The site on this RelE/ParE family toxin, from a type II toxin-antitoxin system of Sphingobacteriaceae, posed a mixed chemical problem. An exposed strand offered backbone groups for hydrogen bonding among basic side chains, while the neighbouring helices presented aromatic and aliphatic surfaces. A binder had to accommodate both at close quarters.

Target sequence: MAKRRLVISRSAYLDIDRIVEFNNTRNQSDTYSKKIIKGLFSYFNVLIVNPNIGIKTNDPKVLLLVWDLFYILYEVSNNLIIILSIYHQKENLKR

Starting nanobody (VHH) sequence: QVQLQESGGGLVQPGGSLRLSCAASGRTFSIIATSWFRQAPGKEREFVAVAYRIGGFTFYADSVQGRFTVSRDDAKNTVYLQMNSLKPEDTAVYYCAIQDLDSEEDTIDYWGQGTQVTVSS

All structures, and all judgments of whether an edit helped or hurt binding, were computed rather than measured. Numbering is sequential along each chain and follows no antibody scheme.

In the starting model, the binder's CDR2 covered the helices with I54, F57 and F59, and its Y52 reached the strand backbone. CDR3 made hydrogen bonds through Q99, L101 and S103. In the framework, F37 and F47 lay against target R5, and D62 formed a salt bridge with target K3. Each variant was made from the best design so far, the working design, and compared with it.

Y52I and I54M were evaluated together, and this binder was predicted to bind far more weakly than the working design. Y52 had hydrogen-bonded to the backbone of target L6 and rested against I8 and F41, while I54 had covered target Y13 and I16. The variant could not be placed reliably. Losing the tyrosine hydroxyl was a plausible cause, but the two edits were not separated.

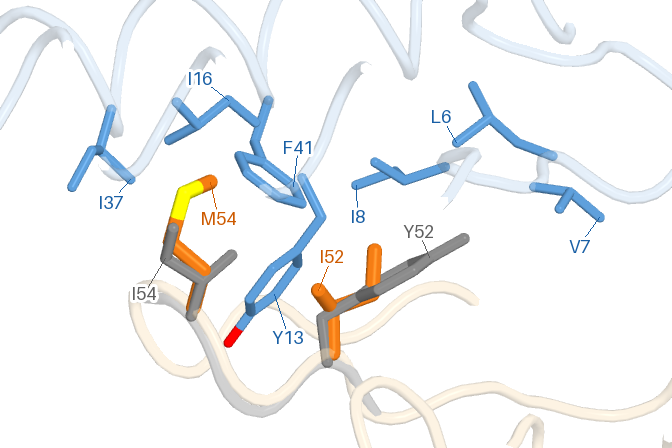
Y52I and I54M laid onto the earlier pose near target L6, I8, Y13, I16 and F41, with old side chains gray, new ones orange and target residues blue. Dashes in these pictures mark polar contacts in a single prediction; the text follows the consensus of the predictions, so the two can differ.

With I54L and D106I, the binder's engagement was expected to be impaired. I54 had met target Y13 and I16, and D106 in CDR3 had touched target S9. No dependable pose emerged, so either the altered branching or the loss of a polar side chain could have been responsible.

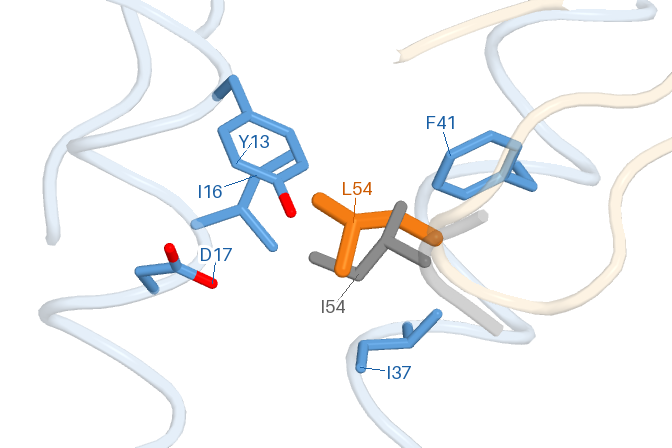
I54L beside target Y13, I16 and I37.

The Y52V variant, set against the working design, was a far weaker binder in the prediction. Its placement was uncertain, but this time the loss belonged to position 52 alone. Valine has neither the hydroxyl that bonded to target L6 nor the ring that met I8 and F41, suggesting that a small hydrophobic group was insufficient.

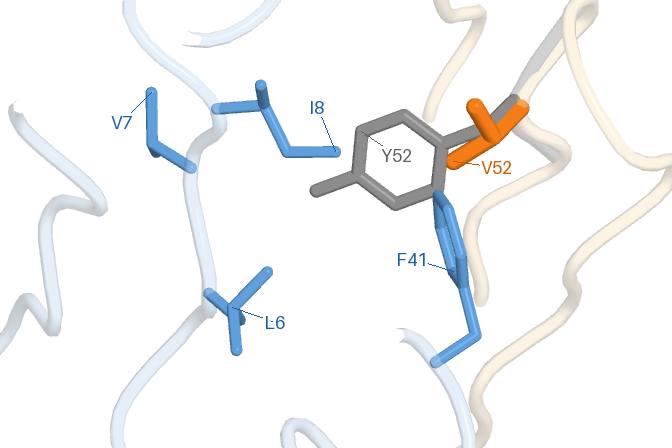
Y52V laid onto the earlier pose, with target L6, V7, I8 and F41.

As a result of Q99N, predicted affinity fell sharply. Q99 had hydrogen-bonded to the backbone of target I8. Asparagine keeps the amide but is one methylene shorter, so it may have fallen short of the strand, although there was no trustworthy pose to confirm this.

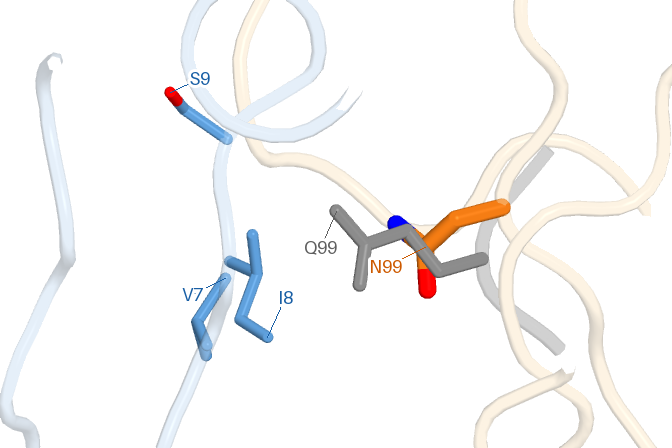
Q99N beside target V7, I8 and S9.

I108L was evaluated and was predicted to bind about as strongly as the working design. This CDR3 isoleucine had rested on target R5, which leucine only grazed, so close packing here appeared to matter little. The edit was not kept.

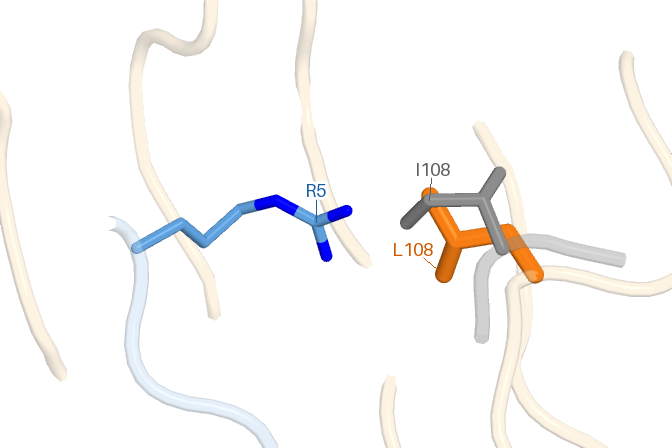
I108L beside target R5.

When the binder took on S35N and E105N, its modelled engagement was enhanced, and both edits entered the working design. In CDR1, S35 had made no lasting contact, and N35 only brushed target R5. Position 105 in CDR3 had no persistent contact before or after. The contacts did not explain the gain, and neither edit could be credited alone.

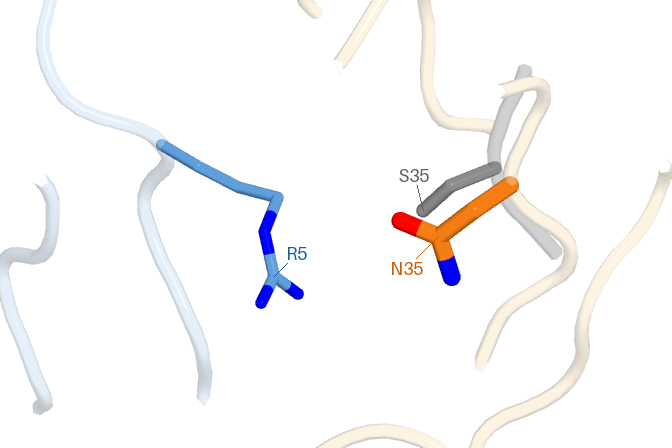
S35N beside target R5.

The Q99E variant was computed to be a far weaker binder than the new working design. Glutamate matches glutamine in length but is charged and has no side-chain hydrogen bond donor. No pose was convincing, but the result suggested that the bond to the backbone of target I8 depended on a donor.

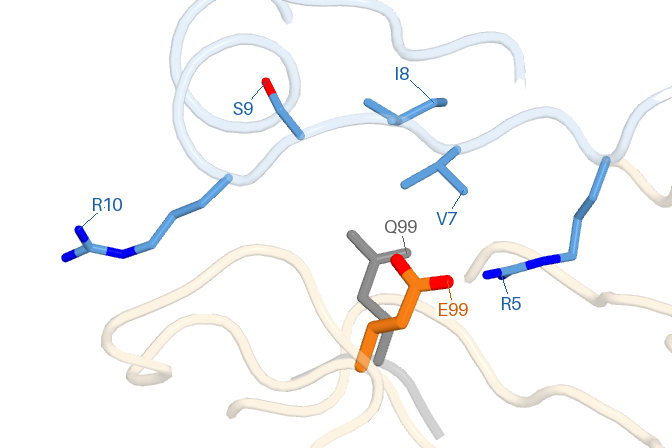
Q99E among target R5, I8, S9 and R10.

R53F lowered predicted affinity. Arginine and phenylalanine at this CDR2 position both made only glancing contact with target Y13. The new ring gained no substantial aromatic packing, and the contacts left the loss unexplained.

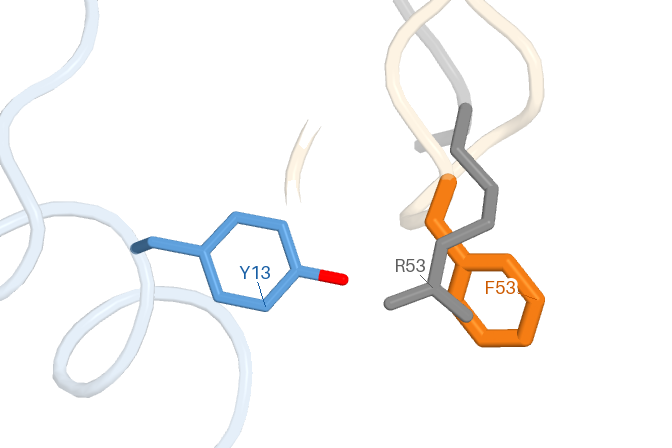
R53F beside target Y13.

Y52E and Q99R were evaluated as a pair, and predicted binding was far weaker. In the working design, Y52 now bonded to the backbone of both target L6 and I8, and Q99 to that of I8. The variant had no reliable placement. Burying charged groups in place of two neutral strand partners was probably costly, though each edit's share was unknown.

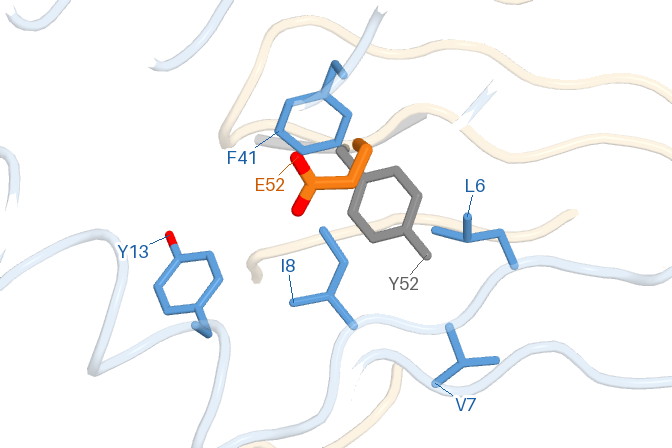
Y52E laid onto the earlier pose, with target L6, I8, Y13 and F41.

On taking Y52I and F59W, the binder was expected to engage less well. I52 still touched target I8 and F41 but made neither backbone hydrogen bond. W59 kept the contacts with target N45 and I48 while exchanging F41 for K3, and binder F57 lost target K38. The result fitted a need for hydrogen bonding at position 52, although the tryptophan may also have contributed.

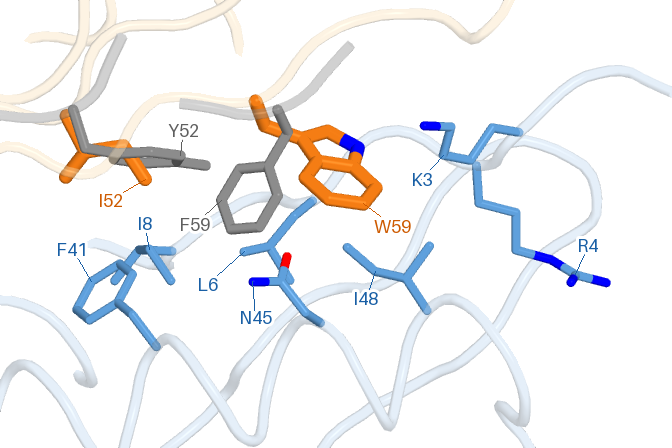
Y52I and F59W among target K3, I8, F41, N45 and I48.

The variant carrying F59V and L101W was a far weaker predicted binder than the working design. F59 had spanned target F41, N45 and I48. L101 had lain against target R10 and L14, bonding to R10 through its own backbone. Without a credible pose, lost coverage at one position could not be distinguished from crowding at the other.

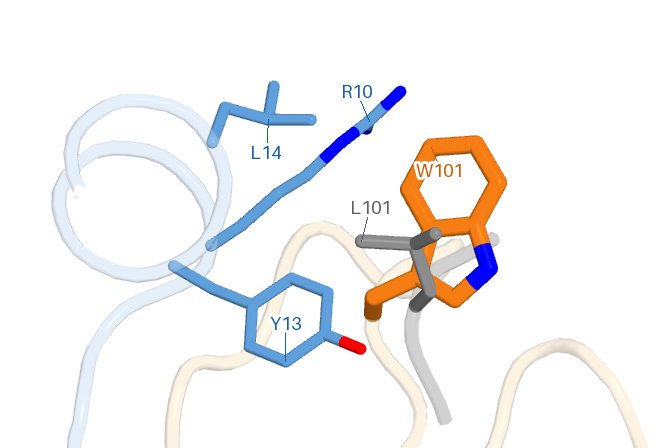
L101W beside target R10, Y13 and L14.

As a result of F59Q, computed affinity increased, and the edit was carried forward. Glutamine gave up target F41 and N45, kept I48, touched R5, and hydrogen-bonded to the backbone of R4 and L6. Nearby, binder F57 gained target L6 and F44 while leaving I37, and binder Y52 lost its bond to L6 and its contact with F41. An amide can both donate and accept hydrogen bonds, and pairing it with the strand apparently outweighed those losses.

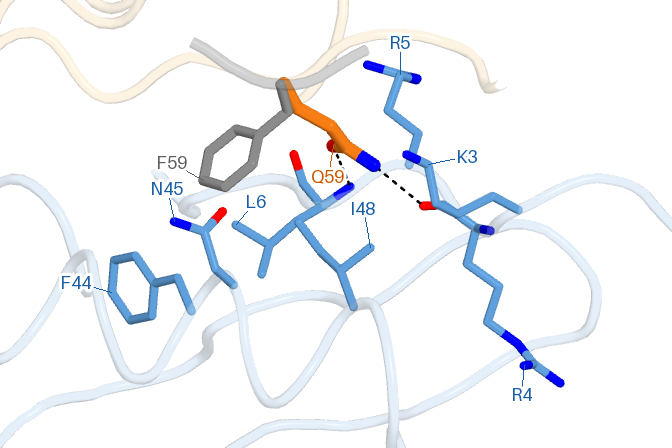
F59Q among target R4, R5, L6, N45 and I48.

I32F was evaluated and was predicted to bind more strongly, so it joined the working design. This CDR1 position lay against target R10 and Y13 both before and after. With the partners unchanged, the likely advantage was a broad ring that suited the flat guanidinium and phenol groups better than a branched chain did.

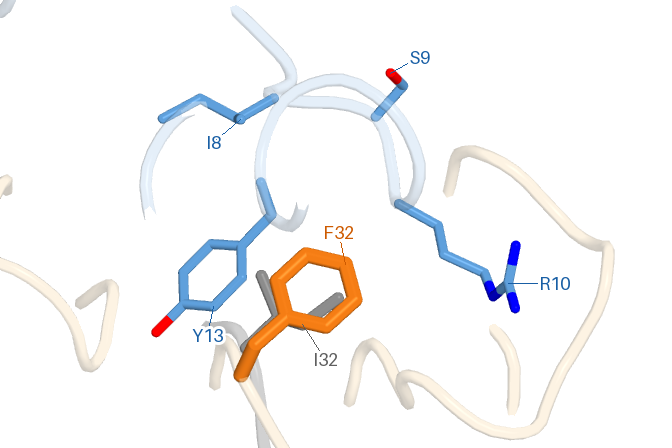
I32F beside target I8, S9, R10 and Y13.

With I54H and T107S, modelled engagement was impaired. H54 retained the packing and backbone hydrogen bond to target Y13 and added a bond to D17, but lost I16 and I37. In CDR3, S107 lost threonine's faint contact with target V7, and Q99 no longer bonded to target I8. The new polar contact seemed insufficient to repay these losses, though neither edit was tested alone.

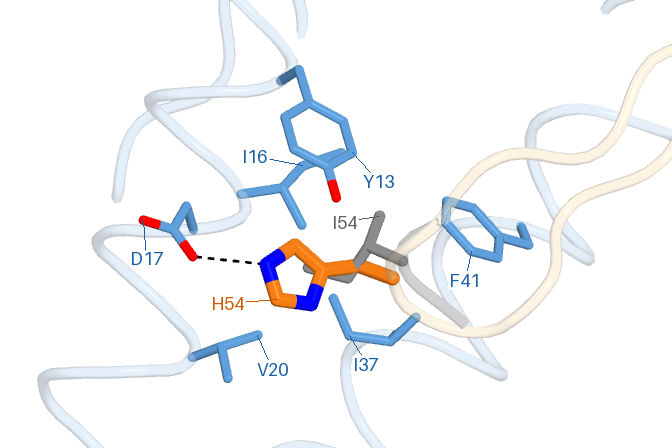
I54H among target Y13, I16, D17 and I37.

The Q99Y variant, set against the working design, was predicted to be a far weaker binder. Tyrosine leaned on target V7 and gave up the hydrogen bond to the I8 backbone. A new bond from binder D106 to the backbone of target R10 did not compensate. Tyrosine also carries a donor, so the placement of that donor probably mattered as much as its presence.

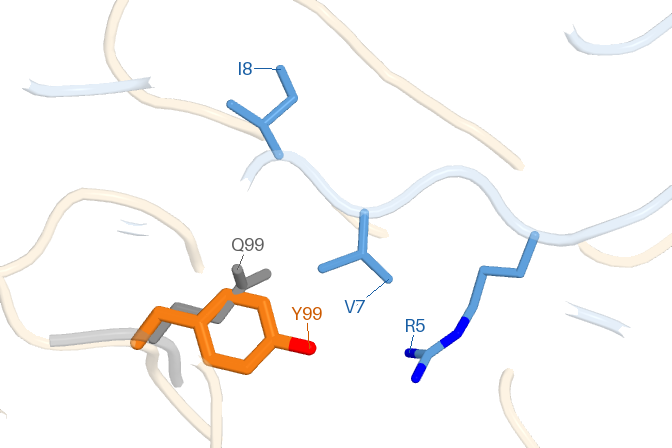
Q99Y beside target R5, V7 and I8.

Following L101Y, predicted affinity dropped steeply. Tyrosine kept the contact with target L14, but the hydrogen bond from the binder's backbone to target R10 disappeared. The larger ring may have displaced the loop, a reading also consistent with the earlier variant containing L101W.

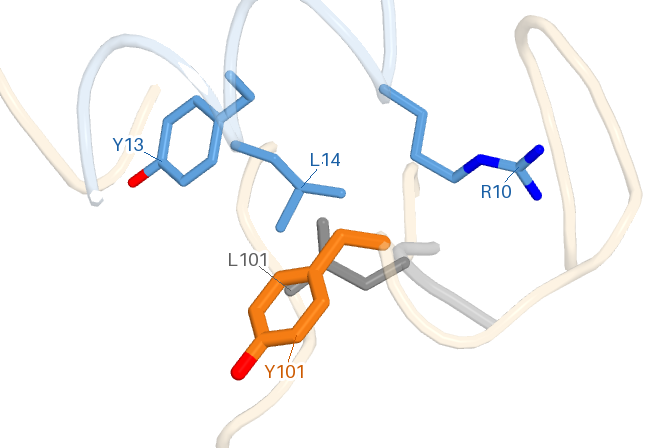
L101Y beside target R10, Y13 and L14.

F57M was evaluated, and this binder was expected to bind more weakly than the working design. Phenylalanine had bridged target L6 on the strand and F41 and F44 on the helix, whereas methionine reached only F41. Binder L101 gained target Y13, but the narrower, more flexible side chain apparently could not replace the ring's coverage.

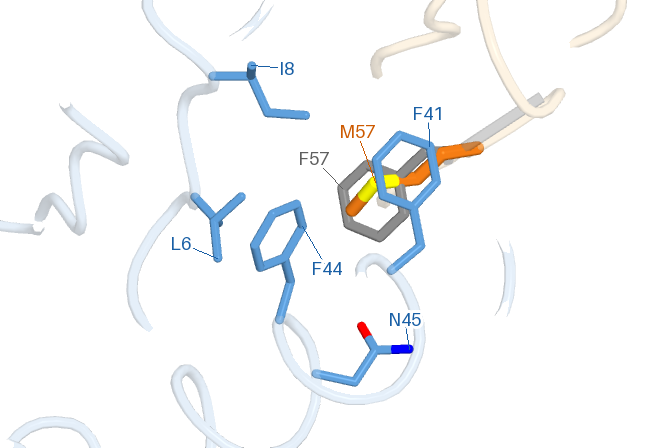
F57M among target L6, F41 and F44.

The best design overall carried I32F, S35N, F59Q and E105N. It was predicted to bind far better than the starting nanobody, with moderate confidence in the modelled interface.

Final sequence: QVQLQESGGGLVQPGGSLRLSCAASGRTFSIFATNWFRQAPGKEREFVAVAYRIGGFTQYADSVQGRFTVSRDDAKNTVYLQMNSLKPEDTAVYYCAIQDLDSENDTIDYWGQGTQVTVSS

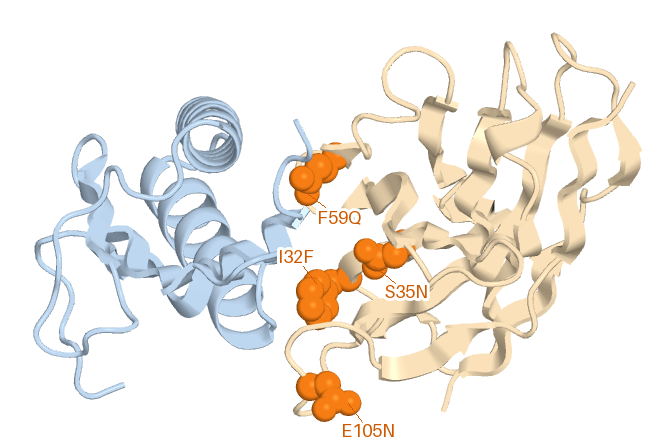
The whole final complex, with the target pale blue, the binder pale orange and the side chains that differ from the start as orange spheres.

The predictions favored a binder that met the target's strand backbone with neutral hydrogen-bonding side chains of suitable reach: Q59 for target R4 and L6, and Y52 and Q99 for target I8. Around these they favored hydrophobic cover, with aromatic F32 on target R10 and Y13, aromatic F57 across target L6, F41 and F44, and aliphatic I54 against target Y13, I16 and I37. Leucine suited position 101, where it touched target L14 while its backbone, like that of binder S103, bonded to target R10. The framework contacts of F37, F47 and D62 with target R5 and K3 persisted but were never varied, and binder N35 and N105 were supported only as a pair. The predictions argued most strongly against replacing Y52 or Q99 and against a bulky aromatic at position 101. They also disfavored removing the ring at 57, placing phenylalanine at 53, and every variant that altered I54, although that position was only ever changed alongside another.